# Design review: a nanobody against a bacterial HEAT repeat protein

The starting design was a 124-residue nanobody (VHH) modelled against a bacterial HEAT repeat domain-containing protein, whose sequence here may represent a single domain. All structures and all judgments of whether a mutation helped or hurt binding came from computation, not measurement. Numbering runs sequentially along each chain.

Target: MKQSKQPEGLISVLLDSTAEFGDRHDAAMDLAAYDEPAAEQALLRIALDMSSDGELADEAGHSLWETWRRKGRHDADLVARMHPEARKFFEKPSLS

Starting design: EVQLVESGGGLVQPGGSLRLSCAASGRIYRIKTMGWYRQAPGKGRELVAGINTGSGSTGYADSVKGRFTISRDNAKNTLYLQMNSLRPEDTAVYYCAFARRDVSFYEDRLYNYWGQGTLVTVSS

A model of the two together, with the target as the first chain:
């Protein structure tokens, strides 16, 4: 098996439906550290799929929020299409 | 689906003490930040105390410093709030919340699990 450079290895785990849930969860979280378009695209594939596991969509949404904040990216249309568990990270804070 | 459950609330005289507990109804995967929040009638929800599970670093709202202590049981993912020298202005519904990531205690939308709340009433 060839050794993958990150984020390729994390993307592979995230998109592998046969991988253990904990590993997929960690991959979604760790992808927040990467600005490469492929990392964002992998997170979006999870976040835009309404059939995604809710906790995995939650993790992908959190990572998208972190990377978009860092990049100054905004995309209301994509946010509106997200799984509800991913979309919640783009809502306003409730603490006053 | 995991739920956080608070306990230990009730009616207490000014100057009294209460200890709140917060436990999960099931297994929680990896928790990095925990906090207590409160909401008095007609007011917004506010931070009371927070703790980072890795560093052990804590933070408190100015109104409770020296009177309240946040702590946790590492083995059980149980969070506690010891409330001493209680005052009528501490009357509120108290909520616990956990986040899987290291987040600011003030960014409530980043917390993944929330309790239903426990009422604390401080009245003479």
């Amino acid at each position: 098996m060839k050794q993958s450079k990150q984020p390729e290895g994390l993307i592979s785990v995230l998109l592998d439906s046969t991988a253990e849930f904990g590993d997929r969860h960690d991959a979604a979280m760790d992808l927040a550290a990467y600005d490469e378009p492929a990392a964002e695209q992998a997170l979006l594939r999870i976040a835009l799929d309404m059939s995604s596991d809710g906790e995995l969509a939650d993790e992908a949404g959190h990572s998208l929020w972190e990377t978009w904040r860092r990049k100054g990216r905004h995309d209301a249309d994509l946010v509106a299409r997200m799984h509800p568990e991913a979309r919640k990270f783009f809502e306003k804070p409730s603490l006053s | 689906e995991v739920q956080l459950v608070e306990s230990g609330g009730g009616l207490v005289q000014p100057g009294g003490s209460l200890r709140l507990s917060c436990a999960a109804s099931g297994r929680i995967y990896r928790i990095k930040t925990m906090g207590w929040y409160r909401q008095a009638p007609g007011k917004g929800r506010e931070l009371v105390a927070g703790i980072n599970t890795g560093s052990g670093s804590t933070g408190y709202a100015d109104s409770v410093k020296g009177r309240f202590t946040i702590s946790r049981d590492n083995a059980k993912n149980t969070l506690y709030l010891q409330m001493n020298s209680l005052r009528p202005e501490d009357t509120a519904v108290y909520y616990c919340a956990f986040a899987r990531r290291d987040v600011s205690f003030y960014e409530d939308r980043l917390y993944n699990y929330w309790g239903q709340g426990t009422l604390v009433t401080v009245s003479s």

CDR3 made most of the contacts, lying across target helices that carry the acidic D58, E59 and E66 and the aromatic H62, W65 and F89. CDR1 reached target D26 and M29 through R30, while framework residues Y37 and R45 met the target's C-terminal loop around S94 and L95. Each candidate was one mutation of the baseline, the best design up to that point.

Candidate 1 changed R to T at position 101 in CDR3. The arginine had formed salt bridges with target E59 and E66, hydrogen-bonded to S63 and the E59 backbone, and rested against M29 and H62. Predicted affinity decreased, and the baseline stood. The model found no reliable pose, probably because a short, neutral threonine could not span both glutamates.

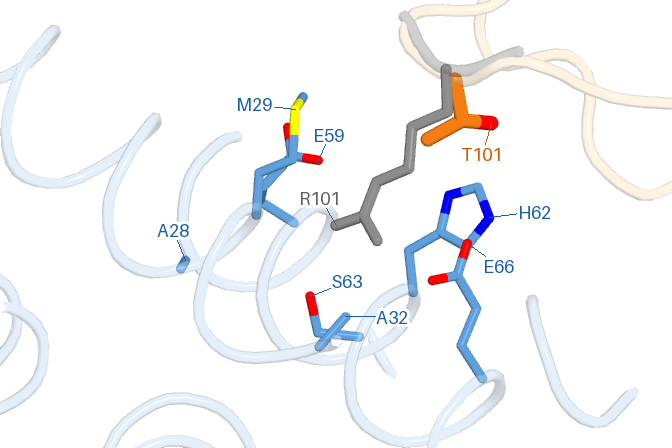
R to T at position 101, overlaid on the earlier pose near target E59, H62 and E66, with the old side chain gray, the new one orange and target residues blue. The close-ups each come from a single predicted structure, whose polar contacts are dashed; the description keeps to bonds found in a majority of the models.

Candidate 2 changed D to L at position 108 in CDR3, where aspartate had hydrogen-bonded and packed with target S94 and L95. The prediction was essentially level, so the baseline was kept. Leucine only grazed target S96, and binder Y37 and R45 lost their packing on L95. The contacts did not explain why these losses cost so little.

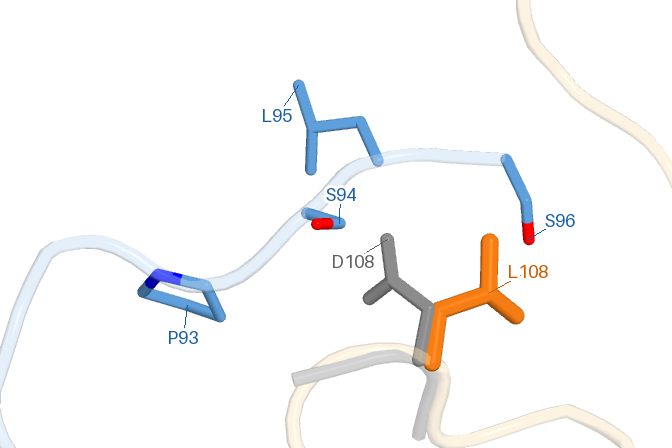
D to L at position 108, beside target P93 through S96.

Candidate 3 changed R to N at position 109 in CDR3. The arginine had lain against target W65 and P93 and hydrogen-bonded to the F89 backbone. This candidate came out ahead in the prediction and became the baseline. Asparagine gave up W65 but kept P93 and bonded to the backbones of both F89 and E91, suggesting that a compact amide suited the start of the target's loop. Binder R100 also gained a hydrogen bond to target H25.

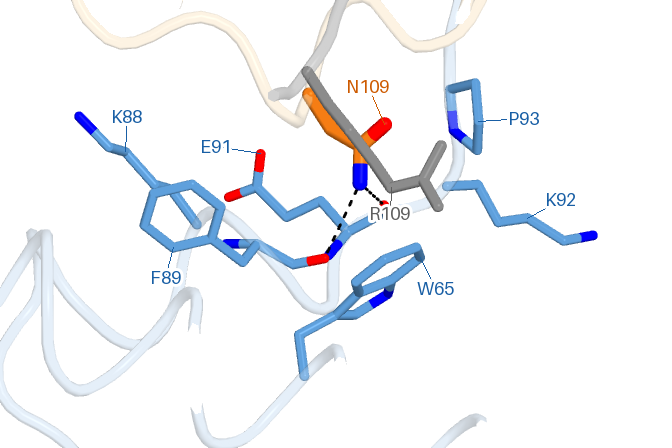
R to N at position 109, with target W65, F89, E91 and P93.

Candidate 4 changed N to D at position 112 in CDR3, replacing a hydrogen-bond partner of target D58. By the model, it was far less likely to bind, and it was dropped. No dependable pose emerged, plausibly because a hydrogen-bond donor had become a negative charge facing another.

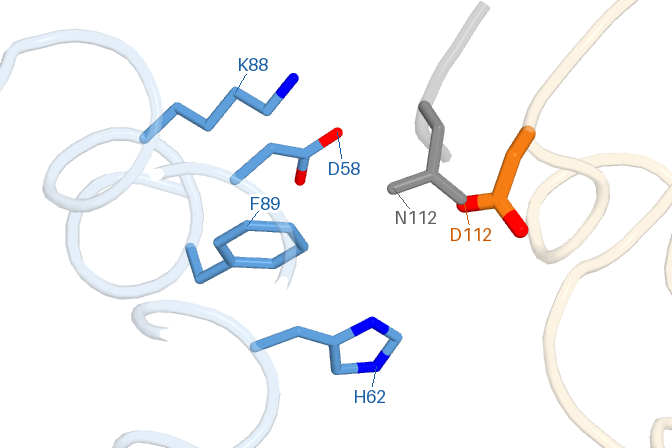
N to D at position 112, near target D58 and K88.

Candidate 5 changed R to N at position 101, where arginine still bridged target E59 and E66. Predicted affinity fell sharply, leaving the baseline unchanged. The complex could not be placed with confidence. Asparagine can hydrogen-bond, but it presumably lacked the necessary reach and charge.

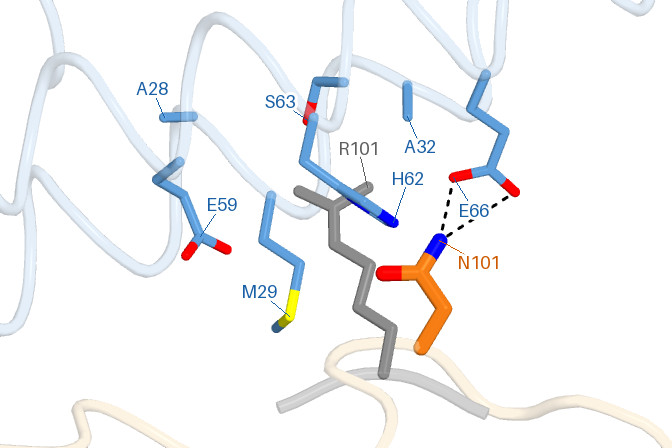
R to N at position 101, with target E59, H62, S63 and E66.

Candidate 6 changed N to G at position 109, removing the side chain that met target F89, E91 and P93. It scored below the baseline in the prediction and was set aside. Its pose was uncertain, consistent with the loss of side-chain hydrogen bonds to the target backbone and with a floppier CDR3.

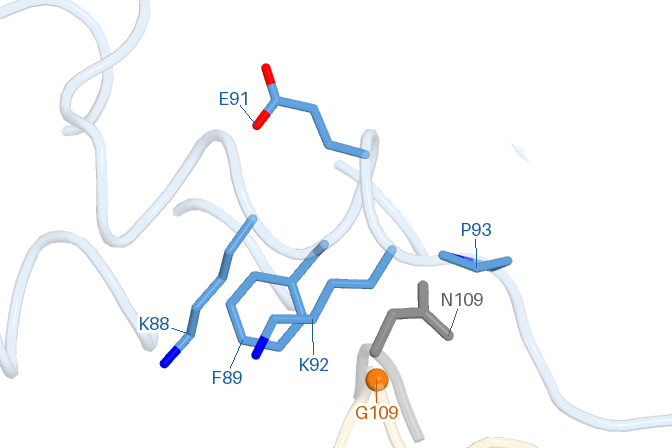
N to G at position 109, beside target F89, E91 and P93.

Candidate 7 changed V to N at position 103 in CDR3, where valine had only brushed target H62. It came out far behind in the prediction and was discarded. No convincing pose was found. So slight a contact did not account for this, though valine may have helped shape the loop.

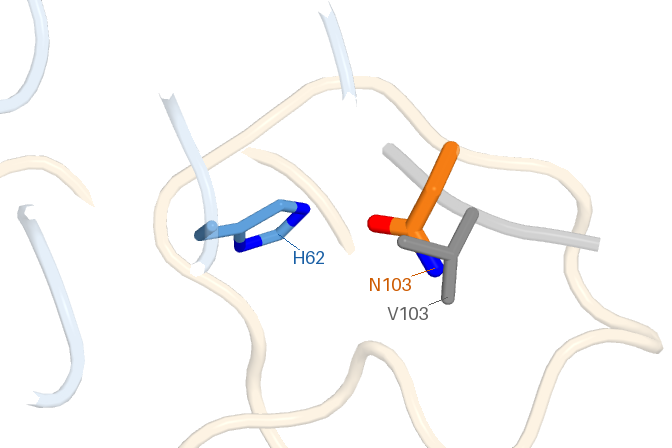
V to N at position 103, near target H62.

Candidate 8 changed R to G at position 100 in CDR3. The arginine had paired with target D58 and E59 and both bonded and packed with H25. Predicted affinity declined, so arginine stayed. Glycine made no lasting contact, and a new backbone hydrogen bond from binder N112 to target K88 apparently could not offset the missing salt bridges.

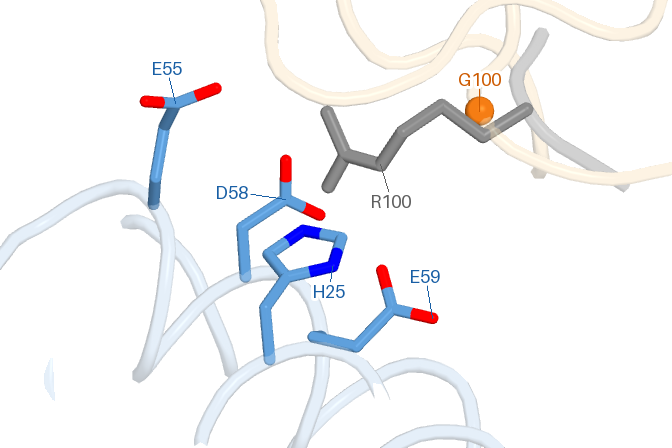
R to G at position 100, with target H25, E55, D58 and E59.

Candidate 9 changed R to I at position 101, exchanging the link between target E59 and E66 for a hydrophobic side chain. The model rated binding much less likely, and the baseline held. There was no trustworthy pose, suggesting that any packing against target M29 and H62 could not replace the polar network.

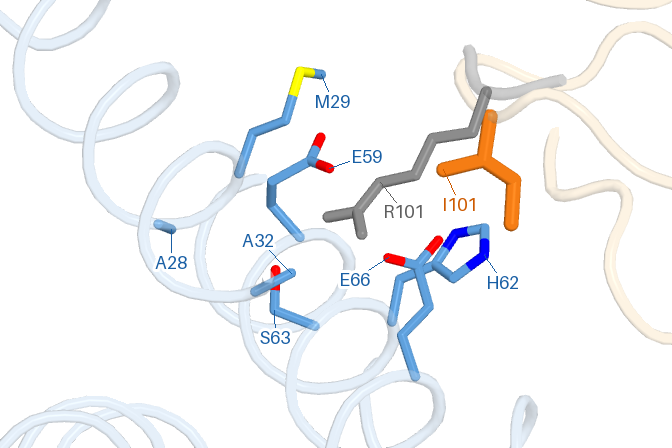
R to I at position 101, overlaid on the earlier pose near target M29, E59, H62 and E66.

Candidate 10 changed D to F at position 108, where aspartate hydrogen-bonded to target S94 and packed against L95. It scored far below the baseline in the prediction and was not kept. The model settled on no clear pose. Leucine had been tolerated on the earlier baseline, so ring bulk was a likelier cause than lost charge alone.

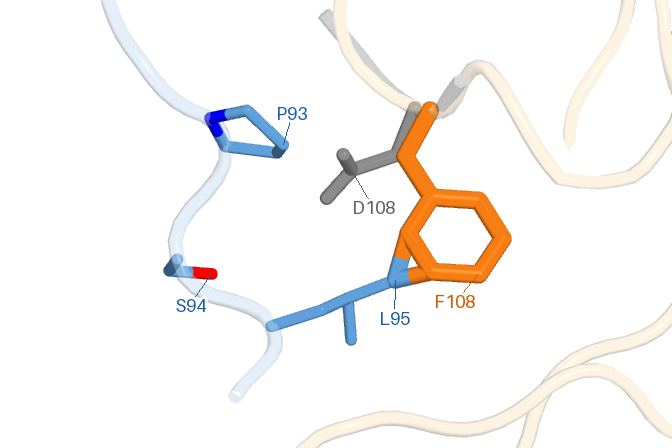
D to F at position 108, beside target P93, S94 and L95.

Candidate 11 changed R to K at position 100, which faced target H25, D58 and E59. Predicted affinity increased, making this the new baseline. Lysine kept the H25 hydrogen bond and both salt bridges and added a third with E55, so its compact charged tip may have fitted the acidic cluster better. Elsewhere, binder Y29 gained packing on target F21, binder D108 packed on P93, and binder R45 bonded to S94.

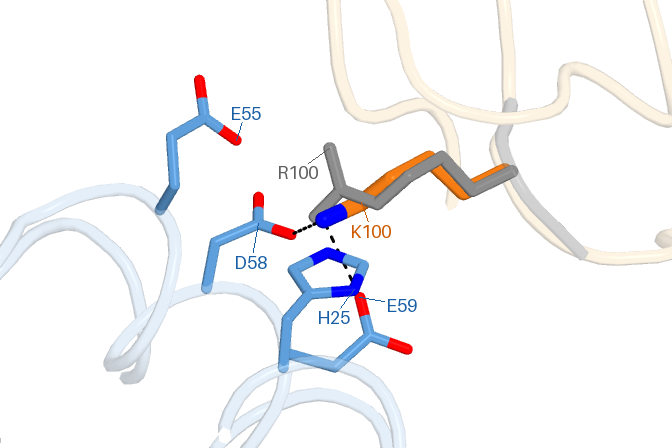
R to K at position 100, with target H25, E55, D58 and E59.

Candidate 12 changed E to I at position 107 in CDR3, where glutamate had formed a salt bridge with target R69. A large drop in predicted affinity ruled it out. The pose became unreliable, perhaps because a hydrophobic group now occupied a polar spot beside that arginine.

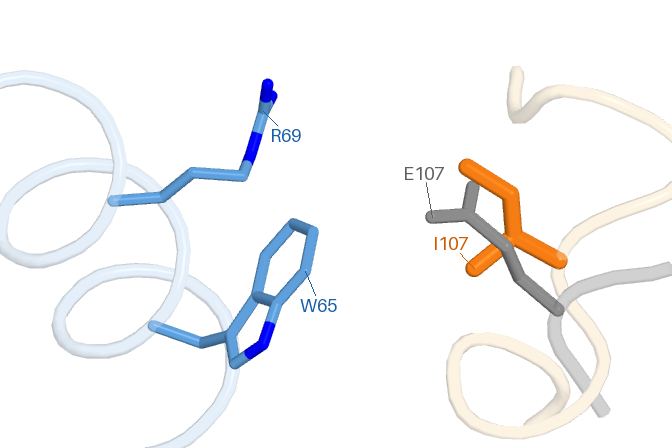
E to I at position 107, near target W65 and R69.

Candidate 13 changed L to S at position 110 in CDR3. The leucine had packed against target W65. The candidate was less likely to bind, by the model, and leucine was retained. Serine barely reached target H62, and binder Y37 and R45 lost contacts with the target's C-terminal loop. New contacts from CDR1 and binder K100 seemingly did not make up for the missing hydrophobic cover.

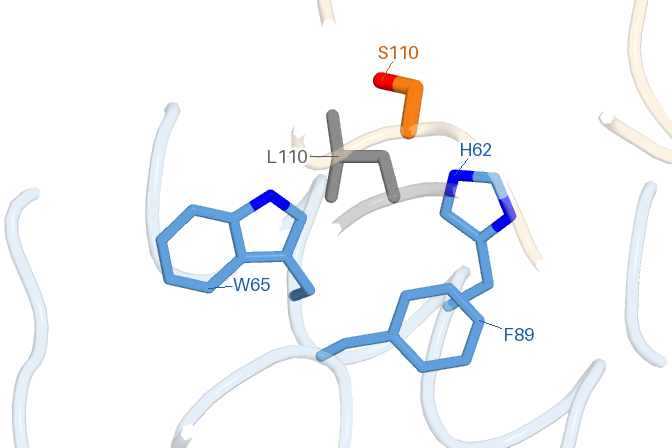
L to S at position 110, with target H62, W65 and F89.

Candidate 14 changed N to T at position 112, where asparagine bonded to target D58 and, through a backbone hydrogen bond, to K88. It scored above the baseline in the prediction and replaced it. Threonine kept the D58 bond and also packed against that residue. Unlike aspartate, it remained a neutral donor, and its branched shape probably fitted more snugly.

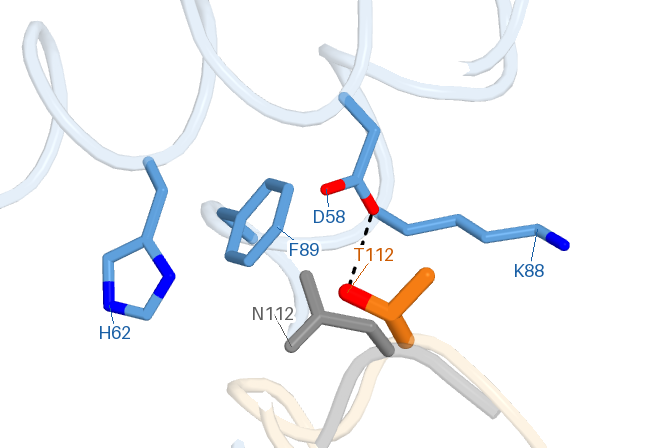
N to T at position 112, near target D58 and K88.

Candidate 15 changed Y to R at position 113 in CDR3. The tyrosine had hydrogen-bonded and packed with target E55. Predicted affinity rose, and the mutation was carried forward. Arginine formed salt bridges with target E55 and E85, which apparently outweighed the like charge of nearby K88. Binder R27 gained a salt bridge with target D53, and binder R30 took over E59 from K100.

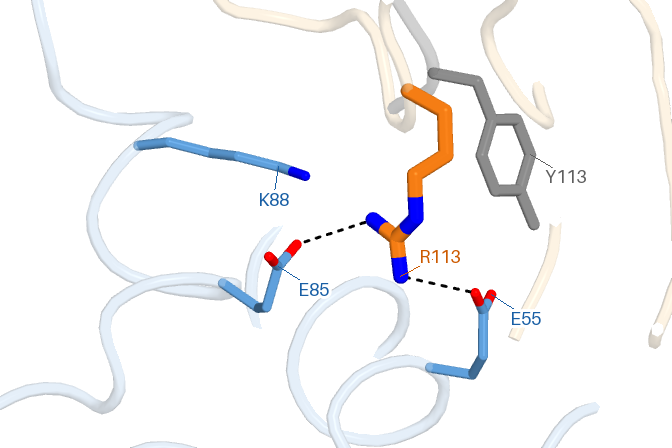
Y to R at position 113, with target E55, E85 and K88.

Candidate 16 changed R to G at position 27 in CDR1, where arginine paired with target D53 and lay against E55. It came out behind in the prediction, and the baseline remained. Glycine had no stable contact, and binder Y29 lost its packing on target F21. Although binder K100 regained E59, the arginine seemed to have helped anchor CDR1.

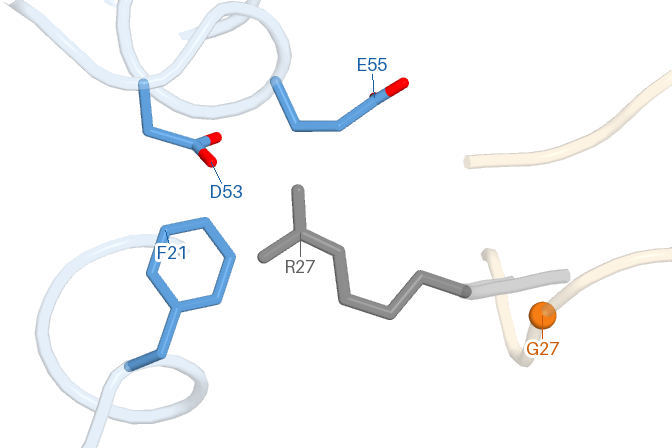
R to G at position 27, with target F21, D53 and E55.

Candidate 17 changed R to K at position 101, keeping a positive charge between target E59 and E66. Predicted affinity decreased steeply, and the mutation was rejected. No confident placement was obtained. Taken with threonine, asparagine and isoleucine, this suggested that the site needed arginine's long reach and broad, multi-donor guanidinium group as well as its charge.

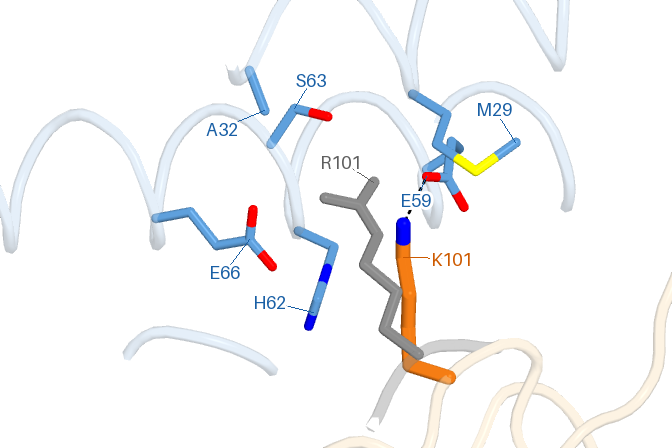
R to K at position 101, with target E59, H62, S63 and E66.

Candidate 18 changed D to E at position 108, where aspartate bonded to target S94 and packed on P93 and L95. The model put it far behind, so aspartate stayed. Glutamate scarcely touched S94, binder Y37 lost target L95, and binder R45 lost its backbone bonds to S96. The longer side chain may have displaced the target's loop, although leucine had shed similar contacts without a penalty on the starting design.

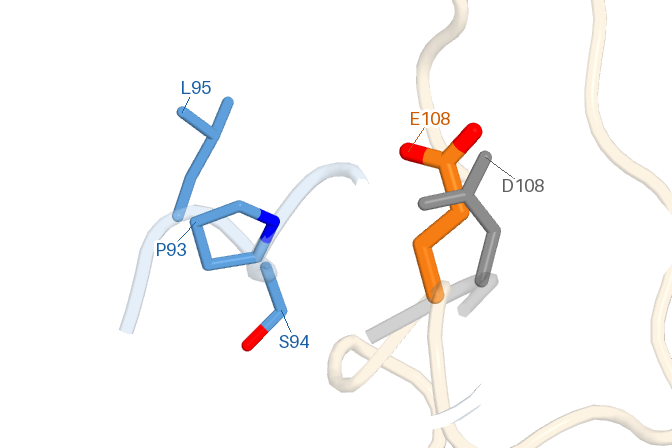
D to E at position 108, beside target P93, S94 and L95.

The best design overall was candidate 15, which combined R to N at position 109, R to K at position 100, N to T at position 112 and Y to R at position 113. It came out far ahead of the start in the prediction, with a confidently modelled interface.

Final design: EVQLVESGGGLVQPGGSLRLSCAASGRIYRIKTMGWYRQAPGKGRELVAGINTGSGSTGYADSVKGRFTISRDNAKNTLYLQMNSLRPEDTAVYYCAFAKRDVSFYEDNLYTRWGQGTLVTVSS

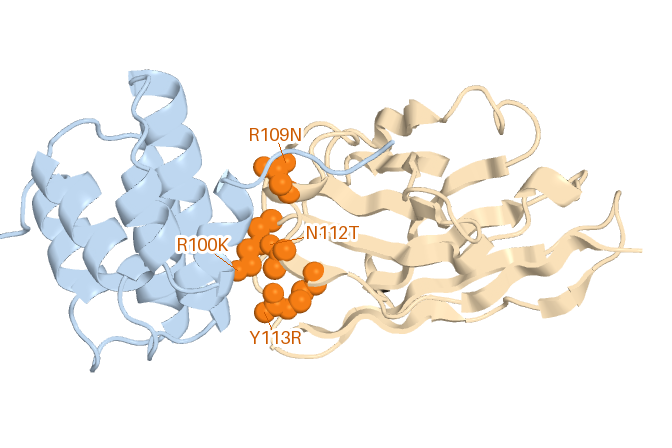
The final complex, with the target pale blue, the binder pale orange and the side chains that differ from the start as orange spheres.

Against this target, the predictions favored positive charge facing the acidic surface. Binder position 101 needed arginine to bridge target E59 and E66, and none of the replacements matched it. Lysine was preferred at position 100, by target E55 and D58, with arginines at position 113 for E55 and E85 and at position 27 for D53.

The predictions also favored small polar side chains for the close hydrogen bonds: threonine at binder position 112 against target D58, asparagine at 109 against the F89 and E91 backbones, and aspartate at 108 beside S94, though leucine was level there in one early comparison. Leucine at 110 supplied hydrophobic cover for target W65 and F89. Binder V103 and E107 were worth keeping, even though neither made a notable contact in the final model. The changes to avoid were a negative charge facing target D58, glutamate or phenylalanine at binder position 108, and glycine at 27, 100 or 109.